The nanobody covered a patch of short strands and adjoining loops on a Streptomyces peptidase, a surface where polar and charged side chains lay among a few hydrophobic ones. All structures and outcomes here were computed, so each verdict came from a prediction and not from an experiment.

Target: MTYYAIAPGHQVNVRRGPSTDSELVKVLPQGSSVPIRCQSRGETVSGPCGTTDIWDCIAPGQYVSDAYVKTGSSDFVAARCSG

Starting nanobody: QVQLVESGGGLVQAGDSLRLSCAASGRTLSIAAVAWFRQAPGKEREFVAAILWFPETTYYADSVRGRFTISKDNAKNTVNLRMNSLKSEDTAIYYCAALAGDGTGSDFPAEDMNYWGQGTQVTVSS

Backbone model:
Amino acid sequence: MTYYAIAPGHQVNVRRGPSTDSELVKVLPQGSSVPIRCQSRGETVSGPCGTTDIWDCIAPGQYVSDAYVKTGSSDFVAARCSG
Amino acid sequence: QVQLVESGGGLVQAGDSLRLSCAASGRTLSIAAVAWFRQAPGKEREFVAAILWFPETTYYADSVRGRFTISKDNAKNTVNLRMNSLKSEDTAIYYCAALAGDGTGSDFPAEDMNYWGQGTQVTVSS
Repeated sequence: MTYYAIAPGHQVNVRRGPSTDSELVKVLPQGSSVPIRCQSRGETVSGPCGTTDIWDCIAPGQYVSDAYVKTGSSDFVAARCSG
Repeated sequence: QVQLVESGGGLVQAGDSLRLSCAASGRTLSIAAVAWFRQAPGKEREFVAAILWFPETTYYADSVRGRFTISKDNAKNTVNLRMNSLKSEDTAIYYCAALAGDGTGSDFPAEDMNYWGQGTQVTVSS
């Protein structure tokens, strides 16, 4: 399973859904890496990896804005989430 | 858009305490951190203190550590800066700034801040 680094020097919120007004589940500390199970569109967020409406599902009910995930792409790198 | 309004500035004596407040209004749902900056005449704006929205981790410039305390009140969407043991060197315009997003780094460059208040003057006389 491919893991992607969170932007160097950054911590990032993990949300219940693909928006910043979704419940905060936890905070990933600096130096974290995540798998991407699927991706969905949601709230537009600006971050160190760009401005994007793409959110990464890293586990069931756990979403991170792609603006903080170093995928090497501004587009989808995994299948869209079913839903 | 987010609007930030500072209050609580004024003229005080060295050794006094003062409490600044930063009231946020508008679209505050994606604020990741709030920071205070200050600018003395003829100097560049400098970082004073910051608070992350969650967890409520705080950061301080070395020149104010132990004297200033930053805190937030989620119910009122305000961030407060309690300034104790004020010195003449603390004289400046104090600015509240907000960082939008869903994550933060460990520093707070002024150029990264998304929203700024208009500032409140703090003058410390000896």

Numbering ran sequentially along each chain, not by an antibody scheme. Initially, the binder's CDR1 lay against target D21, CDR2 against L24 and V27, and CDR3 along Q11, N13, R15, T20 and Y68. Each variant was compared with the reference, the best design up to that point.

G103->S, in CDR3, was predicted to be very harmful. The glycine backbone had hydrogen-bonded to target Y68, but with serine no reliable binding pose emerged. The loop may have needed glycine's small size or its unusual backbone freedom.

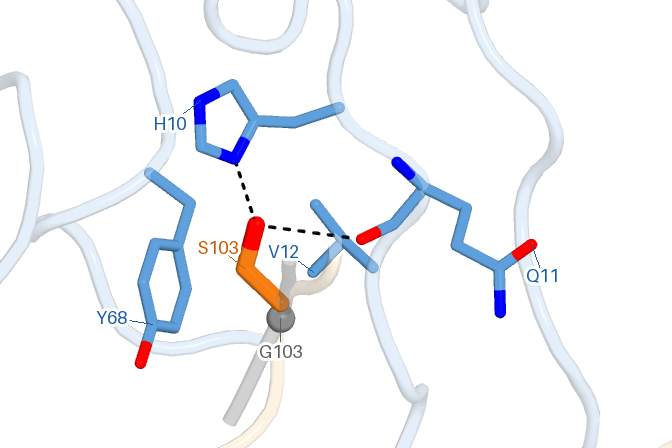
G103->S near target Q11 and Y68, with the old side chain gray, the new one orange and target residues blue. Dashes in these pictures mark polar contacts in a single prediction; the text goes by what most predictions agree on, which may be fewer bonds.

S30->Y + D102->V was strongly disfavored by the calculation. S30 in CDR1 had only grazed target T20 and E43, whereas D102 in CDR3 had formed a salt bridge with R15 and hydrogen bonds with N13 and Y68. The variant could not be placed with confidence. Losing the carboxylate was the likelier cause, though the tyrosine was not tested separately.

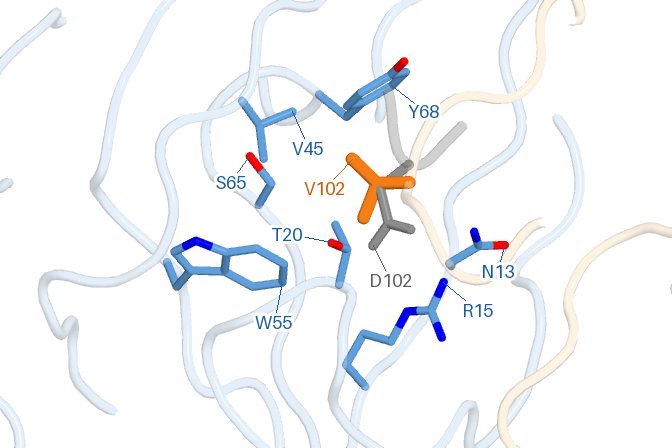
D102->V near target N13, R15, T20 and Y68.

With G103->F + G105->Q, predicted binding was greatly reduced. These CDR3 glycines had respectively bonded to target Y68 and brushed G9 and H10, and without them the pose became uncertain. Serine had already been poorly tolerated at 103, so the phenylalanine might have sufficed to disrupt the loop.

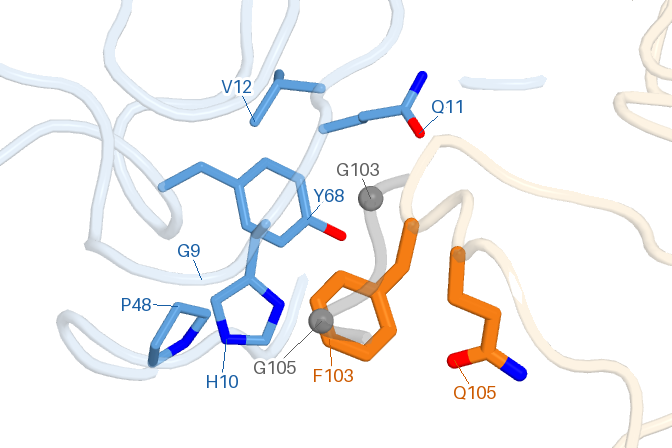
G103->F + G105->Q near target G9, H10 and Y68.

L29->K + P55->V was expected to be a much stronger binder and became the reference. In CDR1, leucine had rested on target D21, while lysine only skimmed R15, T20 and D21. In CDR2, valine kept proline's contact with target V27, and the neighboring F54 gained one with R15. Lysine may have suited the acidic surroundings, and removing proline may have relaxed CDR2, but neither could be credited alone.

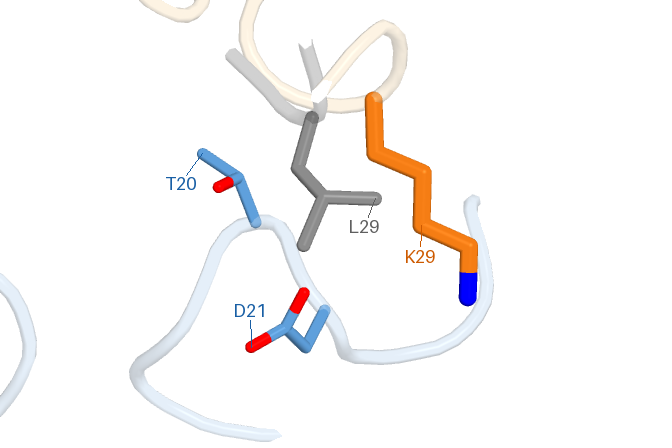
L29->K near target T20 and D21.

T104->V + G105->P, in CDR3, was predicted to bind more weakly. Valine kept threonine's backbone hydrogen bond with target Q11 and also leaned on that residue. Proline pressed against H10, which glycine had scarcely reached, and binder S106 gained a backbone bond with G9. These added contacts did not explain the decline, which may have reflected a lost hydroxyl or a stiffer loop.

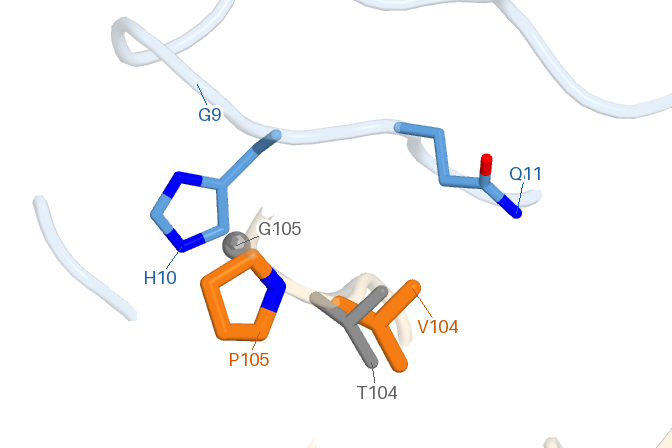
T104->V + G105->P beside target G9, H10 and Q11.

E56->G, in CDR2, improved predicted binding and was carried forward. Neither residue touched the target consistently, but other contacts shifted. Binder S30 gained a hydrogen bond to target T20, F54 reached N13, and D102 traded packing on T20 for packing on Y68. The benefit was presumably indirect, through greater loop freedom or the removal of a negative charge.

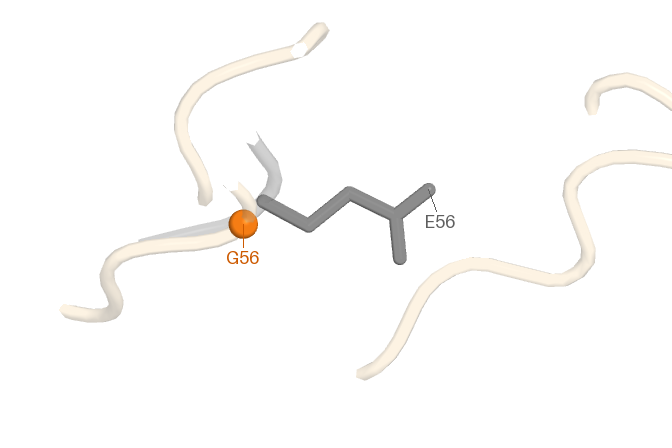
E56->G, with no target residue close enough to draw.

The calculation strongly disfavored G103->I. Glycine's backbone bond to target Y68 gave way to a model with no dependable pose. Like serine and phenylalanine, branched isoleucine apparently did not fit this part of CDR3.

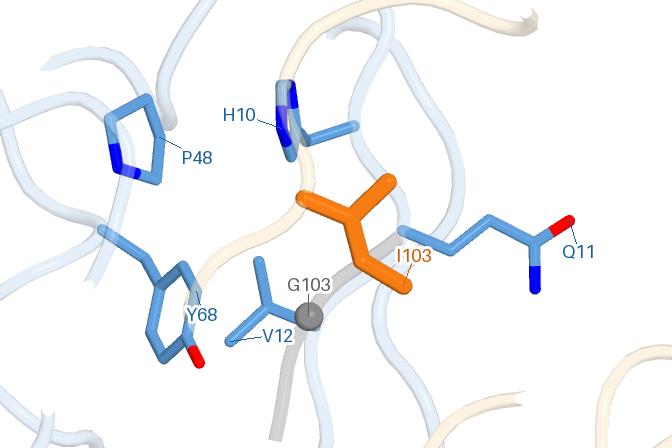
G103->I laid onto the earlier design's pose, near target Q11, V12 and Y68.

R27->E + K29->G, in CDR1, was expected to be a far weaker binder. In the reference, R27 had formed salt bridges with target D21 and E43, while K29 lay on D21 and bonded to R15 through its backbone. Glutamate made no lasting contact, and glycine only brushed R15 and T20. The contacts gained with E56->G also vanished, although binder D102 returned to T20. Removing two positive charges and adding a negative one probably suited this acidic patch poorly.

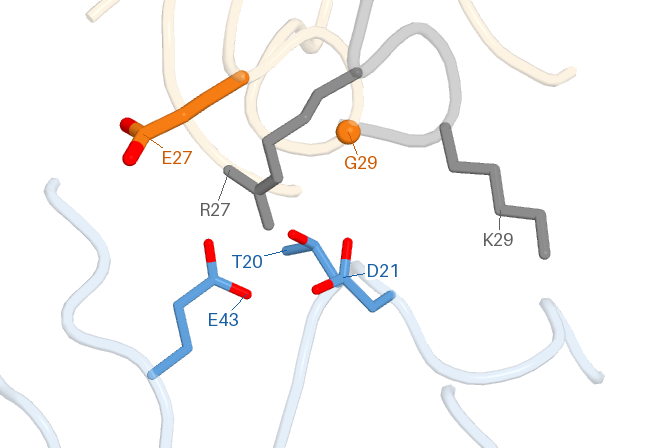
R27->E + K29->G near target T20, D21 and E43.

F54->W, in CDR2, was predicted to bind more tightly and became the reference. Phenylalanine had contacted target N13, R15 and L24. Tryptophan retained only L24, while binder L52 newly met Q11. The larger ring may have sat better on the hydrophobic leucine, although the contacts alone did not clearly account for the gain.

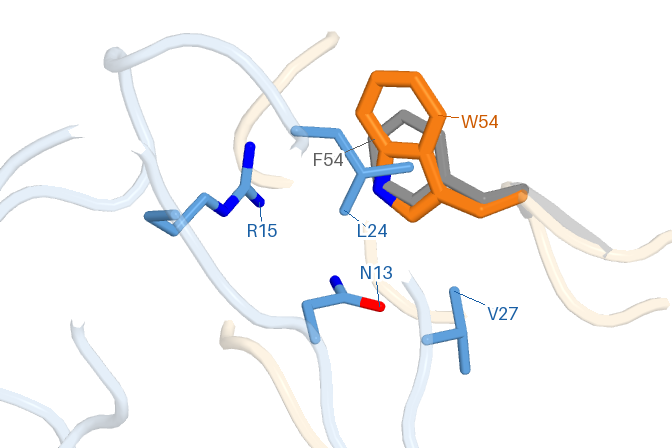
F54->W near target N13, R15, L24 and V27.

Predicted binding was sharply reduced by G101->F. This CDR3 glycine had lightly touched target N13, R15, T20, V45 and Y68, and its replacement left no trustworthy pose. So many near neighbors suggested a confined space with no room for a ring.

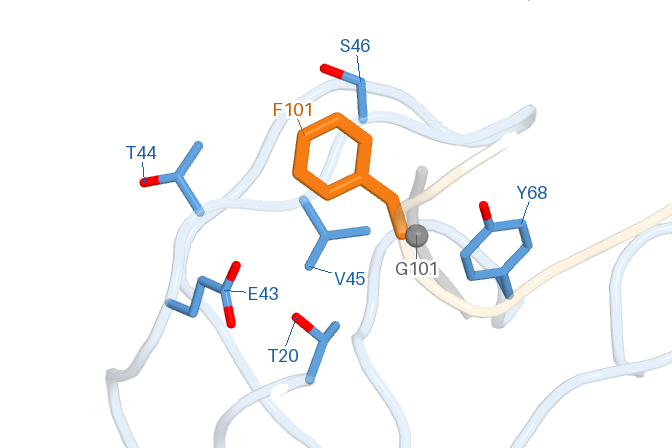
G101->F near target T20, E43, V45 and Y68.

R27->K was predicted to be very harmful. Arginine had lain against target D21 and formed a salt bridge with E43, whereas lysine held no stable contact. Binder S30 lost its bond to T20 and D102 its packing on R15 and Y68, though W54 picked up R15. Positive charge was apparently not enough, perhaps because the site needed arginine's reach and its flat group of hydrogen-bond donors.

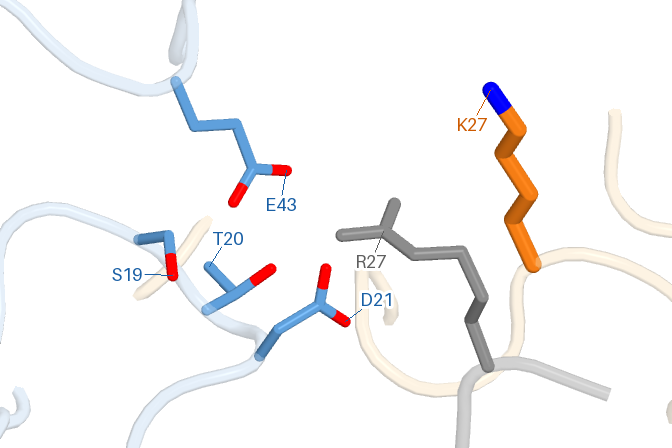
R27->K near target D21 and E43.

T104->S was expected to be a weaker binder. Both residues made the same backbone hydrogen bond with target Q11, so the contacts offered no explanation. Threonine's branching may have helped hold CDR3 in an extended shape. The earlier valine variant had kept a branch, but lacked the hydroxyl and carried a second replacement.

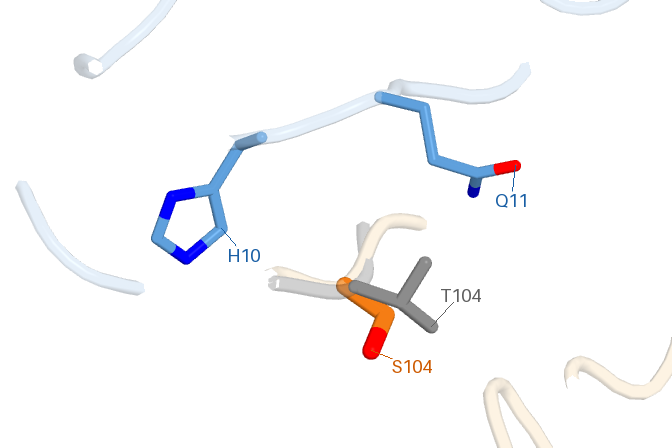
T104->S beside target H10 and Q11.

For D102->I, predicted binding was greatly reduced. The aspartate had bonded to target N13 through both backbone and side chain, paired with R15, bonded to Y68 through its backbone and rested against T20. Isoleucine yielded no convincing pose, plausibly because a hydrocarbon side chain could supply neither the charge nor the hydrogen-bond acceptors.

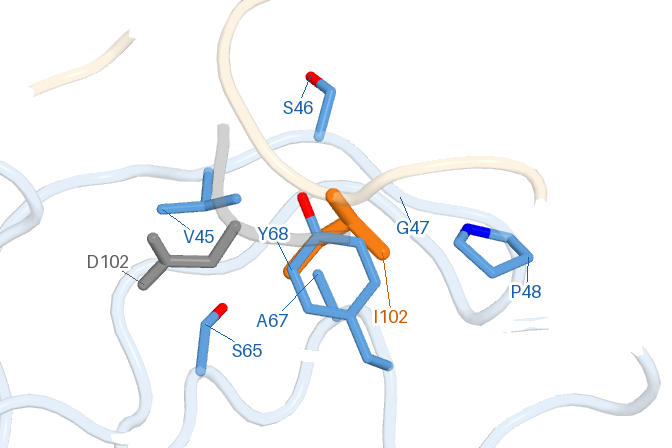
D102->I laid onto the earlier design's pose, near target V45, S65 and Y68.

D102->L was heavily disfavored by the calculation. The network with target N13, R15 and Y68 again gave way to an uncertain pose. Leucine branches at the same carbon as aspartate, which suggested that a similar shape could not replace the carboxylate.

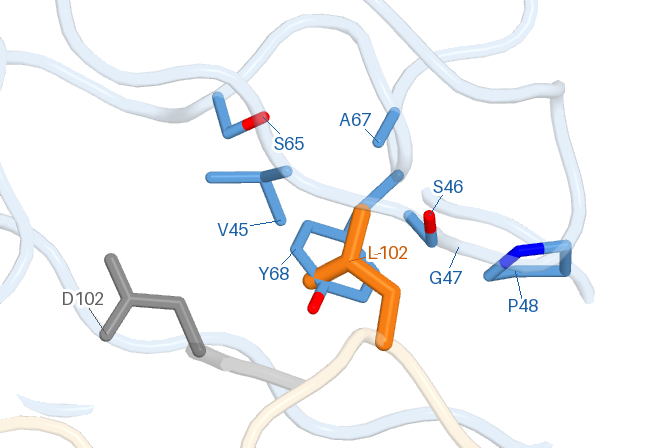
D102->L laid onto the earlier design's pose, near target V45, P48 and Y68.

R27->N was predicted to bind far more weakly. The short, neutral asparagine kept neither of arginine's contacts with target D21 and E43. Binder K29 formed a salt bridge with D21 but lost its backbone bond to R15, S30 released T20, and W54 exchanged L24 for R15. These wider shifts suggested that arginine had helped position both CDR1 and CDR2.

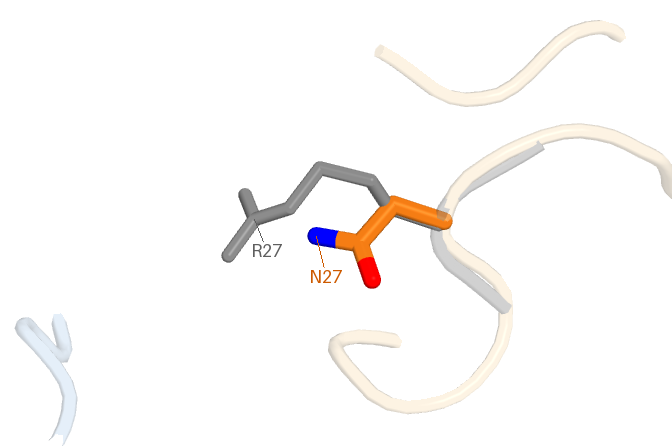
R27->N, with the old binder laid onto the new pose and no target residue close enough to draw.

D102->Y was predicted to be highly harmful. In place of aspartate's salt bridge to target R15 and bonds to N13 and Y68, there was no well-defined pose. Tyrosine offered a hydroxyl but, like the other residues tried here, no negative charge, and its bulk may have added to the problem.

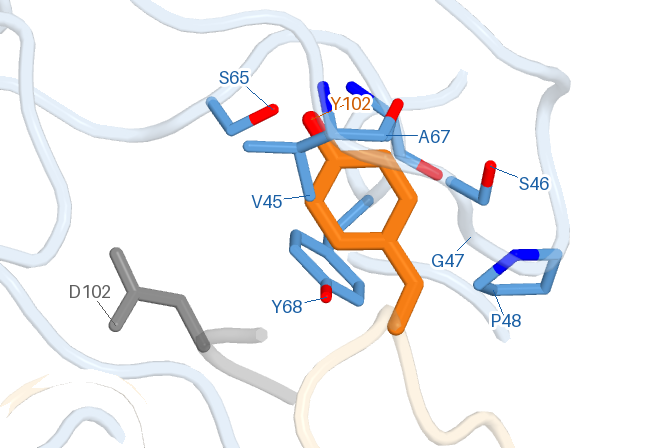
D102->Y laid onto the earlier design's pose, near target V45, A67 and Y68.

The best design overall carried L29->K + F54->W + P55->V + E56->G. Its interface was modelled with confidence, and it was expected to be a much stronger binder than the starting nanobody.

Final nanobody: QVQLVESGGGLVQAGDSLRLSCAASGRTKSIAAVAWFRQAPGKEREFVAAILWWVGTTYYADSVRGRFTISKDNAKNTVNLRMNSLKSEDTAIYYCAALAGDGTGSDFPAEDMNYWGQGTQVTVSS

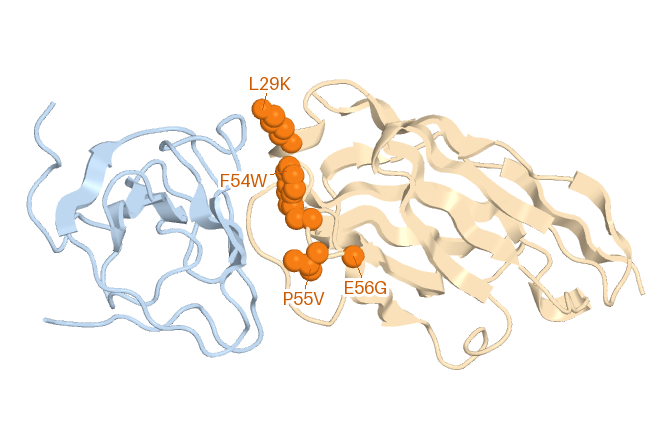
The final complex, with the target pale blue, the binder pale orange and side chains that differ from the start as orange spheres.

Against this target, the predictions favored a compact CDR3 centered on an aspartate at 102, paired with target R15 and hydrogen-bonded to N13. They favored glycine on either side, at 101 and 103, and threonine at 104, whose backbone bonded to Q11. In CDR1, the acidic D21 and E43 were best met by arginine at 27, supported in the best design by K29 and by S30 bonding to T20. In CDR2, the predictions preferred tryptophan at 54 on target L24 and glycine at 56. Valine at 55 sat on V27, though its benefit was seen only together with K29.

The replacements to avoid, according to the predictions, were hydrophobic or aromatic residues at 102, added bulk at 101 or 103, serine at 104, and the loss of arginine at 27, even to lysine. Extra contacts alone did not ensure better predicted binding, and all the favored replacements lay in CDR1 and CDR2, leaving CDR3 as it began.